# Reading a nanobody interface on a WG repeat protein

The target is a WG repeat-containing protein from Candidatus Wildermuthbacteria, possibly a single domain of it. The binder is a 118-residue nanobody.

Target sequence: MSSELLAQYDSVDRFFDGFARVKKKDKEFHICPDGTPAYKERYDCVSPVFSPEGLAWVREAGQWFHIRRDGKPAYTERYDSVGPFFQGRALVRKGGSYFRITPDGKPVE

Starting nanobody: QVQLVESGGGLVQAGGSLRLSCVVSGSVSYIYEMGWYRQAPGKQRELVAAILTGDDPFYVDSVKGRFTISKDNAKKTVYLQMNSLKPEDTADYFCNLEIYDRGAKSVWGQGTQVTVSS

Modelled complex:
């Protein structure tokens, strides 16, 4: 990995499972081991890690959701708060209610 | 290696209070979630409270208004303040961290027993 390539980022976290969180111009995203962006999308905040389900939480425009490793939203729903995925479920909050969702954004009972 | 040690459990009368502590020790690469779970005899372990993104606390309905989760980053400690305890709260209480260590992993403490007598 080139130190010149890493110099373009305002901060670079350590790598977890082949991805590192970086900050550039008040946005966060992930980079590959060669120092290049893993995807084109940019977010206000991202988790430094992807869960075993392949999802990371992000914040954009005051709303929280999960993205896939390719940087695209895992689902269309947006939440007031989210937890990471654990054993196929994540806790989320929307409209004063808490419930669990599956990786494709479907509520569970 | 990360270790969690719970304390603060015990026997208490209904209506009473206890404060559970979970001290995090060892080398920690990254912690991305903290929570308290409980397991009553013959039942599955269930989430009781968690700190979500944005430091937003979550509580299951049965403890809302009675329990408070908090953290002290300087002391590497997670707390569960339990007020207005009921016999139904009797369980082993477990601290849980979601950490990164060669992948995402859950780490559990040994538990601390809470017994609420009527």
């Amino acid at each position: 990995m080139s130190s010149e390539l890493l110099a373009q980022y305002d901060s670079v976290d350590r790598f977890f499972d082949g991805f590192a969180r970086v900050k550039k111009k008040d946005k966060e995203f992930h980079i590959c081991p060669d120092g290049t962006p893993a995807y084109k999308e940019r977010y206000d905040c991202v988790s430094p890690v992807f869960s075993p389900e392949g999802l990371a939480w992000v914040r954009e425009a005051g709303q929280w959701f999960h993205i896939r490793r390719d940087g695209k939203p895992a689902y269309t729903e947006r939440y007031d708060s989210v937890g990471p995925f654990f054993q196929g479920r994540a806790l989320v909050r929307k409209g004063g209610s808490y419930f669990r969702i599956t990786p494709d954004g479907k509520p569970v009972e | 290696q990360v270790q969690l040690v719970e304390s603060g459990g015990g026997l208490v009368q209904a209506g009473g209070s206890l404060r559970l502590s979970c001290v995090v020790s060892g080398s920690v690469s990254y912690i991305y979630e903290m929570g308290w779970y409980r397991q009553a005899p013959g039942k599955q372990r269930e989430l009781v409270a968690a700190i979500l993104t944005g430091d937003d606390p979550f509580y299951v309905d049965s403890v809302k208004g009675r329990f408070t989760i908090s953290k002290d980053n300087a002391k590497k400690t997670v707390y569960l303040q339990m007020n207005s305890l009921k016999p139904e709260d009797t369980a082993d209480y477990f601290c849980n961290l979601e950490i990164y260590d060669r992948g995402a992993k859950s780490v559990w403490g040994q538990g601390t027993q809470v017994t609420v007598s009527s």

Numbering runs sequentially along each chain, without an antibody scheme. The site combines strands and loops. The binder's CDR2 lies against the target's strands, around Trp57, Trp64, Ser81, Val82, Leu91, Arg93 and Tyr98. CDR1 and CDR3 meet the target's loops, including Phe16, Pro48, Val49, Pro52, Pro84 and Phe86.

Every structure and outcome here comes from computational prediction, and none is measured. Each candidate is built on the running best and compared with it.

## Candidate 1: Y30N + G54R + Y100W

Y30N + G54R + Y100W comes out far behind the starting design in the prediction. Originally, the binder's Tyr30 rests on target Pro48, and Gly54 only grazes target Trp64. Binder Tyr100 lies against the target's Phe16, Asp17 and Val49, hydrogen bonding to the Asp17 backbone. The variant cannot be placed reliably. Lost ring contact, crowding by arginine and the missing hydroxyl are all possible causes.

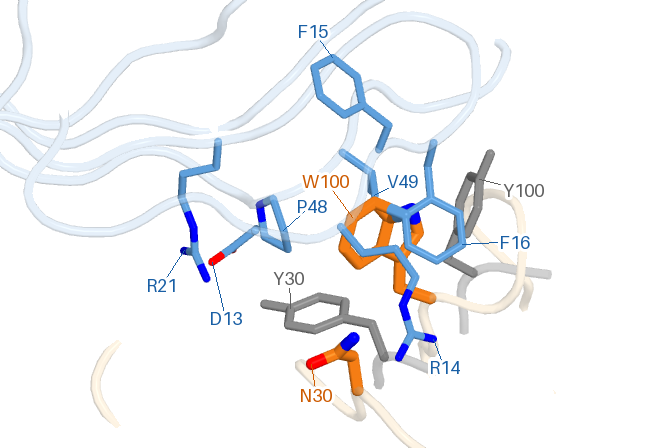
Y100W and Y30N near target Phe16, Pro48 and Val49, with old side chains gray, new ones orange and target residues blue. In every panel, a dashed line is a polar contact in that particular model; some don't hold up in repeat predictions, and the text doesn't count them.

## Candidate 2: Y30R + L52F + T53M

With Y30R + L52F + T53M, the prediction falls far behind and yields no dependable pose. In the starting CDR2, Leu52 touches the target's Leu91 and Tyr98. Binder Thr53 nestles against target Trp57, Trp64 and Val82, with hydrogen bonds to Ser81 and the Val82 backbone. Methionine cannot replace that hydroxyl, and both CDR2 substitutions add bulk, although the CDR1 arginine could also contribute.

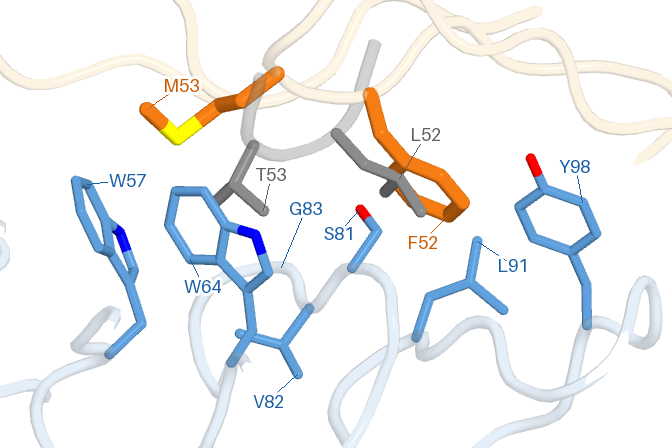
T53M and L52F beside target Trp57, Trp64, Val82 and Leu91.

## Candidate 3: Y30E

Y30E comes out about level, so it is not kept. The binder gives up its ring contact with target Pro48, and the glutamate forms a salt bridge with target Arg21. The pose shifts: binder Tyr32 leaves the target's Val49 and Pro84 for Pro48, and binder Asp56 gains a hydrogen bond to target Ser81 while the Thr53 backbone loses one. Gains and losses appear to cancel.

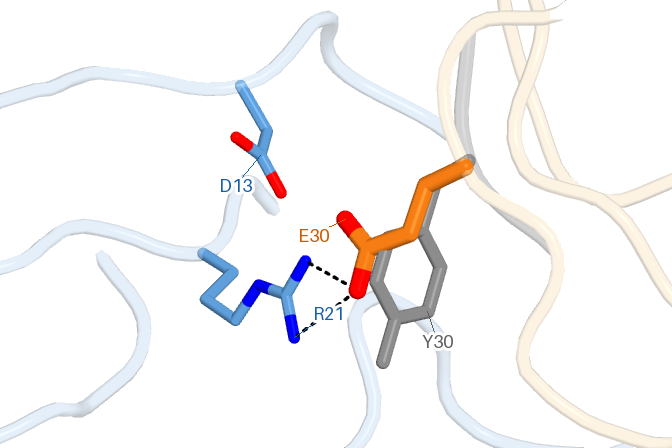
Y30E near target Asp13 and Arg21, with the old binder laid onto the new pose.

## Candidate 4: Y30F + L52S + P57E

The prediction puts Y30F + L52S + P57E far behind, with no trustworthy placement. Phenylalanine keeps the ring that met target Pro48, but serine removes much of the hydrophobic surface facing target Leu91 and Tyr98. Binder Pro57, whose backbone hydrogen bonds to that tyrosine, becomes flexible and charged. The CDR2 changes look more disruptive, though neither is tested separately.

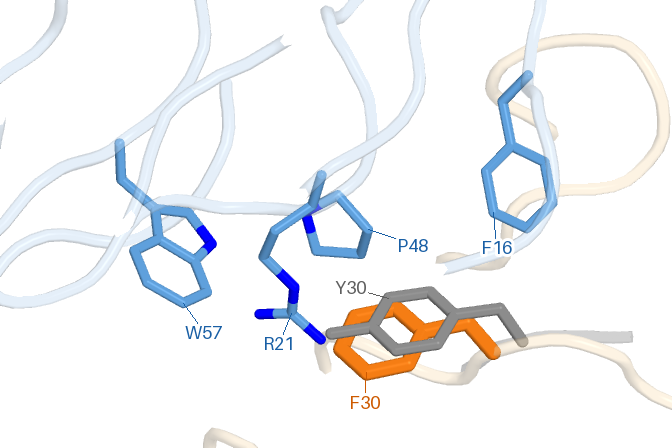
Y30F near target Phe16 and Pro48, with the variant laid onto the earlier pose.

## Candidate 5: L52Q

On its own, L52Q lands far behind in the prediction, and its pose is uncertain. Glutamine is not much larger than leucine, but it brings a polar amide to the target's Leu91 and Tyr98. That largely nonpolar surface probably offers little compensation for the water the amide must shed.

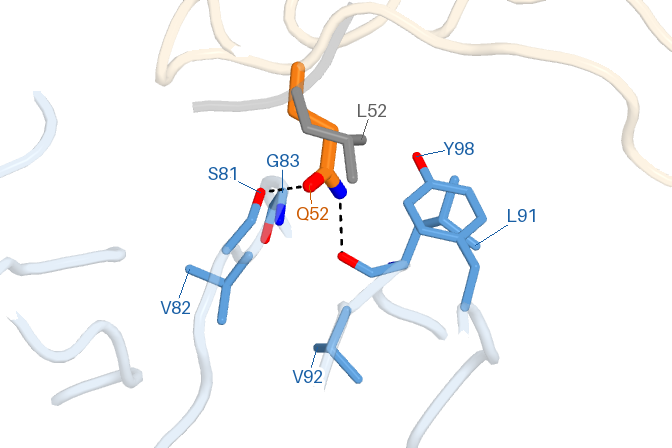
L52Q among target Val82, Leu91, Val92 and Tyr98.

## Candidate 6: L52V

L52V also comes out far behind, again without a reliable pose. Valine is hydrophobic, but it is shorter than leucine and branches next to the backbone. It may fail to reach the target's Leu91 and Tyr98, which suggests that nonpolar character alone is insufficient here.

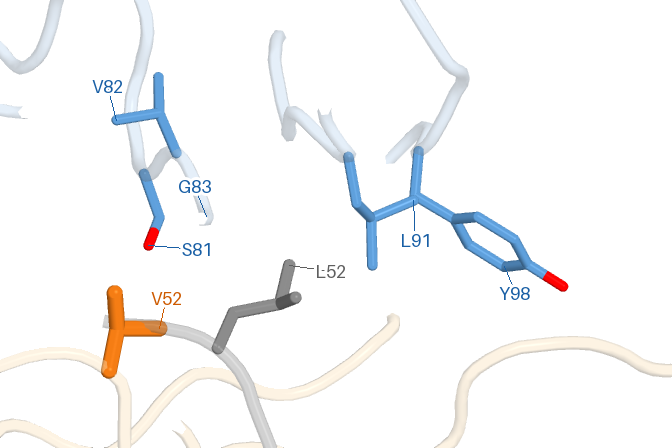
L52V near target Val82, Leu91 and Tyr98.

## Candidate 7: L52I

For L52I, the prediction is plainly behind, though less so than for valine. Isoleucine restores leucine's volume with a different branch point, yet the complex remains uncertain. The fit against the target's Leu91 and Tyr98 seems to depend on shape as well as size.

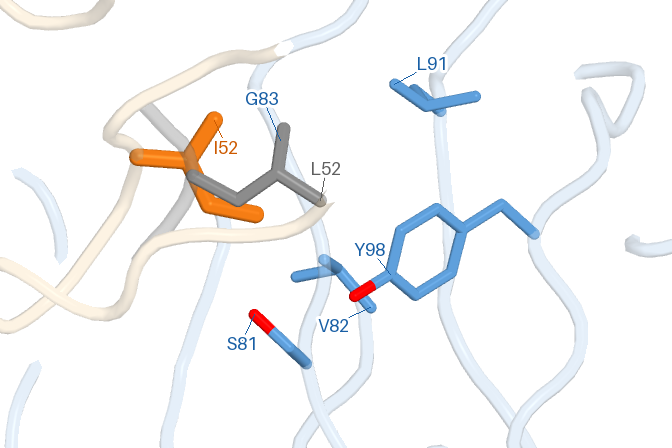
L52I near target Val82, Gly83, Leu91 and Tyr98.

## Candidate 8: T53Y

T53Y finishes far behind in the prediction and cannot be positioned with confidence. The binder's small threonine fits against target Trp57 and Trp64 while bonding to Ser81 and Val82. Tyrosine also has a hydroxyl, but carries it at the far end of a large ring, so it probably neither fits nor reaches the same partners.

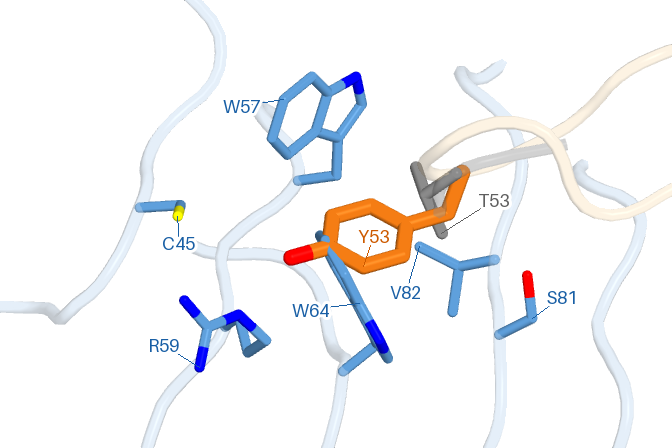
T53Y near target Trp57, Trp64 and Val82, with the variant laid onto the earlier pose.

## Candidate 9: L52W

L52W comes out plainly behind, with an unreliable pose. The indole may keep some nonpolar contact with the target's Leu91 and Tyr98 while fitting less well than leucine. No dependable contacts explain why it costs less than valine. The starting design remains the running best.

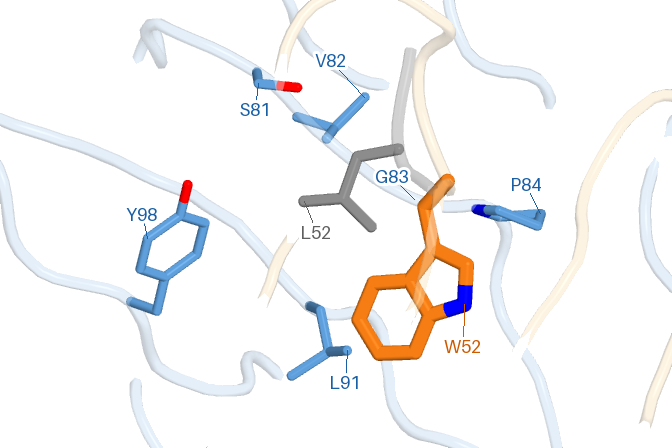
L52W near target Pro84, Leu91 and Tyr98, with the variant laid onto the earlier pose.

## Candidate 10: F58I

F58I comes out plainly ahead in the prediction and becomes the running best. In CDR2, isoleucine keeps phenylalanine's contacts with the target's Leu91 and Tyr98 and also meets Arg93. Binder Leu52 trades target Tyr98 for Val82 and Val92, while hydrogen bonding to target Ser81 passes from binder Thr53 to Asp56. The smaller side chain may let the loop settle more snugly against the strands.

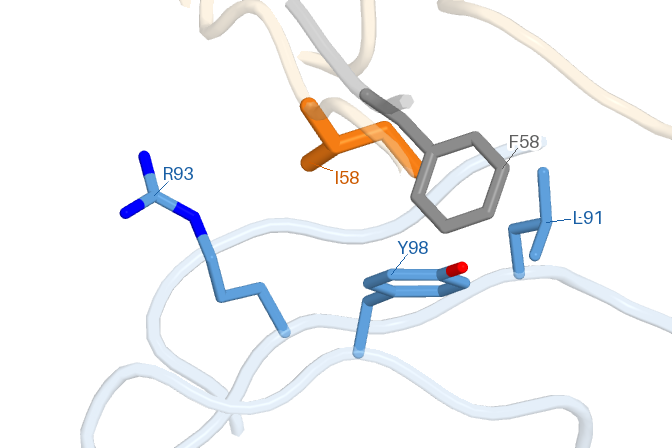
F58I against target Leu91, Arg93 and Tyr98.

## Candidate 11: S29R + E98K + A104F

Adding S29R + E98K + A104F moves the design far ahead in the prediction, and all three are carried forward. In CDR3, Phe104 keeps alanine's contact with target Pro52 and extends to Phe86. Binder Lys98 touches target Pro84 as well as Phe86.

In CDR1, Arg29 stays against target Phe16 but replaces serine's hydrogen bond to target Arg14 with a close approach of like charges. Better coverage of the proline and aromatic rings plausibly outweighs that, but this candidate cannot apportion the credit.

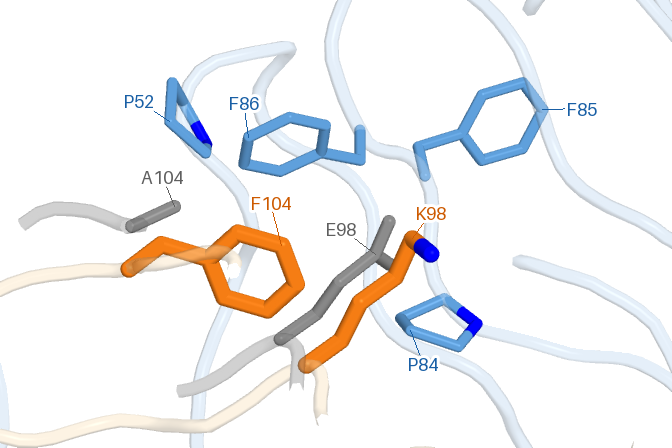
A104F and E98K beside target Pro52, Pro84 and Phe86.

## Candidate 12: Y32A

The prediction places Y32A plainly ahead, making it the new running best. This CDR1 position keeps its contact with target Pro84 and gives up Val49, which binder Tyr30 now reaches. In this design, binder Phe104 spans the target's Val49, Ser51, Pro52, Pro84 and Phe86. Removing one ring may leave room for the others to seat better.

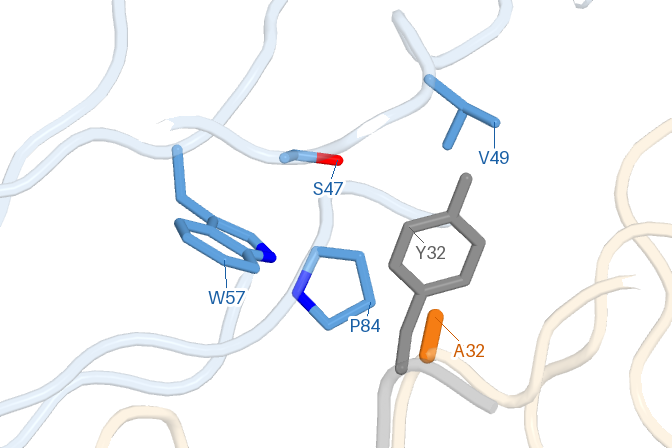
Y32A near target Val49, Trp57 and Pro84.

## Candidate 13: F104A

Reverting with F104A leaves the design far behind in the prediction. Alanine still touches the target's Pro52 and Phe86 but loses Val49, Ser51 and Pro84. Binder Leu52 also loses target Leu91, and binder Tyr100 loses its hydrogen bond to target Asp17. Renewed bonds from binder Thr53 to target Ser81 do not compensate. This isolates Phe104 as a major contributor in the current design, probably because its ring covers so much nonpolar surface.

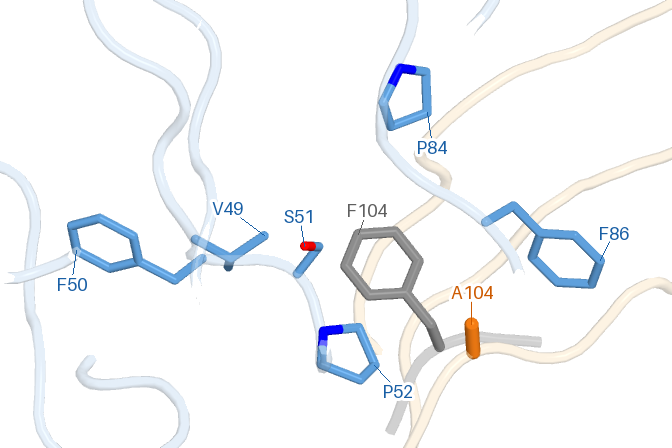
F104A facing target Val49, Pro52, Pro84 and Phe86.

## Candidate 14: D56L

D56L comes out roughly even, and the running best stands. Leucine still touches target Ser81, but aspartate's hydrogen bond to it and salt bridge with target Arg93 disappear. Binder Thr53 resumes bonding to Ser81, and binder Tyr30 gains a hydrogen bond to target Trp57. The salt bridge therefore seems dispensable, perhaps because these other contacts make up for it.

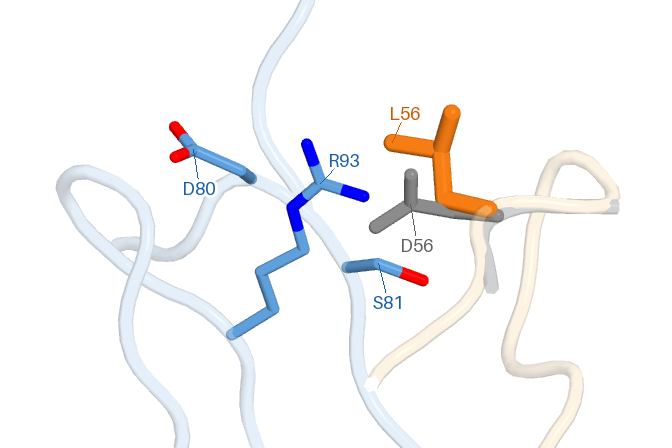
D56L near target Asp80, Ser81 and Arg93.

## Candidate 15: L52N + F104N + S106N

L52N + F104N + S106N drops far behind in the prediction. Binder Asn52 exchanges leucine's snug fit against target Ser81, Val82, Leu91 and Val92 for a hydrogen bond to the Val82 backbone. Binder Asn104 bonds to target Glu53 but loses Val49, Ser51 and Pro84, while position 106 stays on target Phe86. The pose shifts, taking binder Thr53 off the target's Trp57 and Trp64. Even with a new salt bridge from binder Arg29 to target Asp17, polar contacts apparently cannot repay the lost packing.

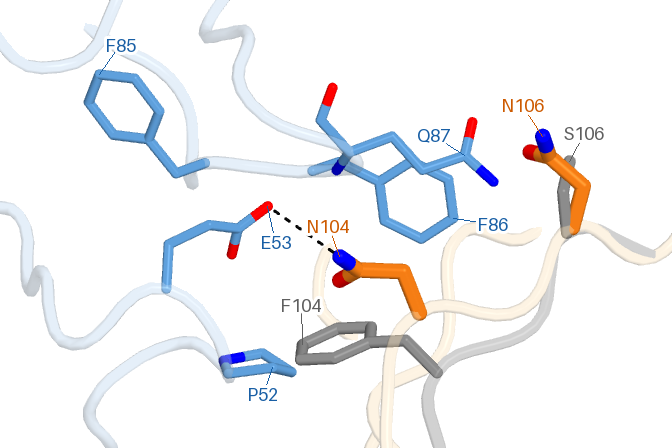
F104N and S106N near target Pro52, Glu53 and Phe86, with the old binder laid onto the new pose.

## Candidate 16: I58V + K98W + S106T

Together, I58V + K98W + S106T come out far behind. The binder's shorter Val58 loses target Leu91, and Thr106 keeps serine's contact with target Phe86. Binder Trp98 spreads from Phe86 onto the target's Pro52, Pro84 and Phe85, while binder Phe104 loses Pro84. The tryptophan may compete with Phe104 for the same surface, but that cannot be separated from the loss in CDR2.

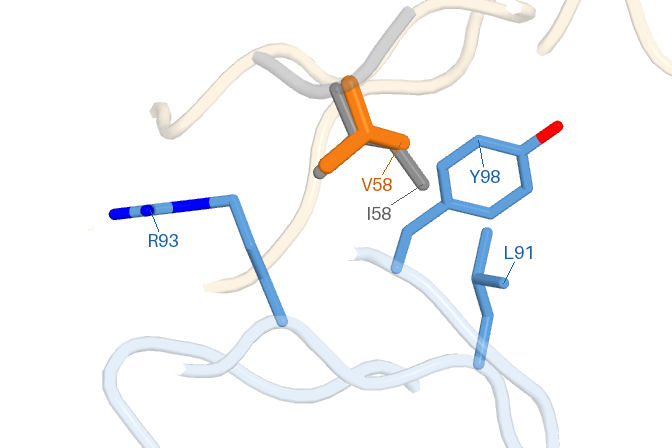
I58V beside target Leu91, Arg93 and Tyr98.

## Candidate 17: Y30H + I58F + S106I

Y30H + I58F + S106I ends up far behind in the prediction. Binder His30 keeps target Pro48 but loses Val49, and Ile106 remains on target Phe86. Restoring binder Phe58 forfeits target Arg93. The framework's Leu47 also leaves target Leu91 and Tyr98, and binder Arg29 leaves target Phe16. This agrees with the earlier preference for isoleucine at 58, although the other substitutions may share the cost.

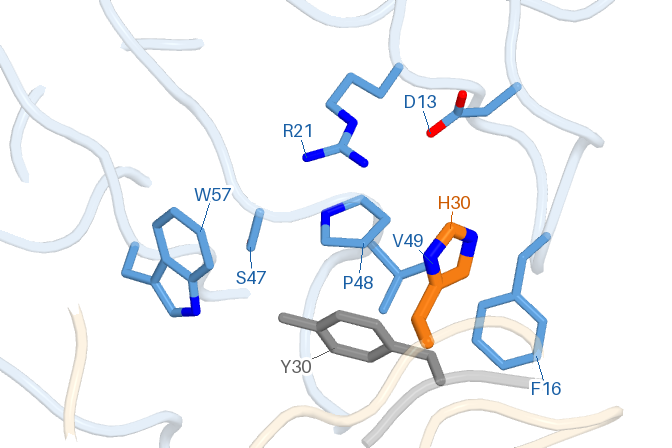
Y30H near target Phe16, Pro48 and Val49.

## Candidate 18: E33T

With E33T, the design comes out plainly behind. Both side chains touch target Pro84 from CDR1, so the direct contact does not explain the result. Elsewhere, binder Ile58 loses target Leu91 and binder Phe104 loses target Pro52. The longer glutamate may help hold the neighbouring loops in position.

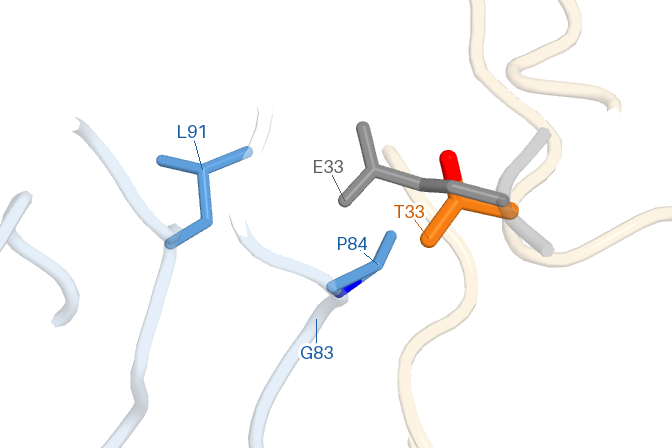
E33T near target Gly83, Pro84 and Leu91.

## Candidate 19: E33M + T53G + F104V

The prediction leaves E33M + T53G + F104V far behind. Binder Met33 still meets target Pro84. Binder Gly53 retains the backbone-to-backbone hydrogen bond with target Val82, but loses threonine's side-chain bond and its fit against Trp57 and Trp64. Binder Val104 reaches only target Pro52 and Phe86, as alanine did. Shrinking both well-seated side chains probably accounts for much of the loss, though their shares are unknown.

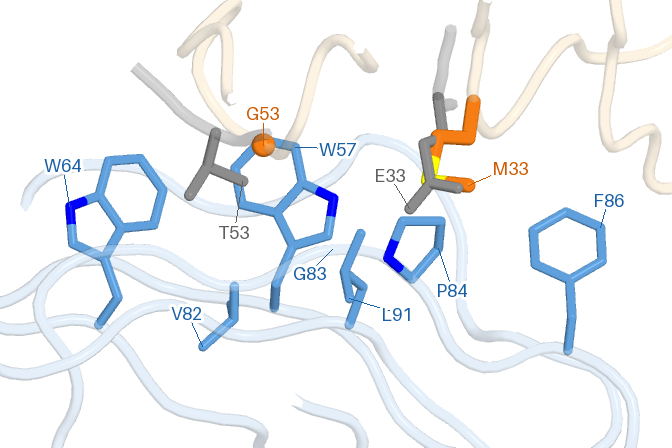
T53G and E33M near target Trp57, Trp64, Val82 and Pro84.

## What the predictions favor for this target

The overall best is candidate 12, carrying S29R + Y32A + F58I + E98K + A104F. It comes out far ahead of the starting design, with a confidently predicted interface.

Final nanobody: QVQLVESGGGLVQAGGSLRLSCVVSGSVRYIAEMGWYRQAPGKQRELVAAILTGDDPIYVDSVKGRFTISKDNAKKTVYLQMNSLKPEDTADYFCNLKIYDRGFKSVWGQGTQVTVSS

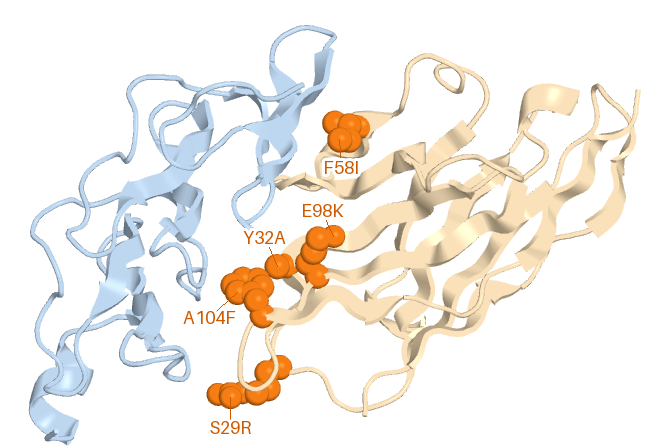
The final complex, with the target pale blue, the binder pale orange and side chains that differ from the start as orange spheres.

On the target's strands, the predictions favor closely fitted CDR2 side chains. Binder position 52 prefers leucine, against target Val82, Leu91 and Val92. Position 53 suits a small threonine that meets the target's Trp57 and Trp64 and bonds to the Val82 backbone. At 58, isoleucine does better than phenylalanine against target Leu91, Arg93 and Tyr98.

On the target's loops, they favor phenylalanine at binder position 104, covering Val49, Pro52, Pro84 and Phe86. In the binder's CDR1, alanine beats tyrosine at 32, and glutamate beats threonine at 33. Binder Arg29, Lys98 and Tyr100 belong to the best design, but none is tested alone.

The changes to avoid are polar or differently shaped residues at binder position 52, bulk at 53, and small side chains at 104. Salt bridges appear secondary, since gaining one at 30 or losing one at 56 leaves the prediction about level. The modelled interface depends most on nonpolar side chains of the right size and shape.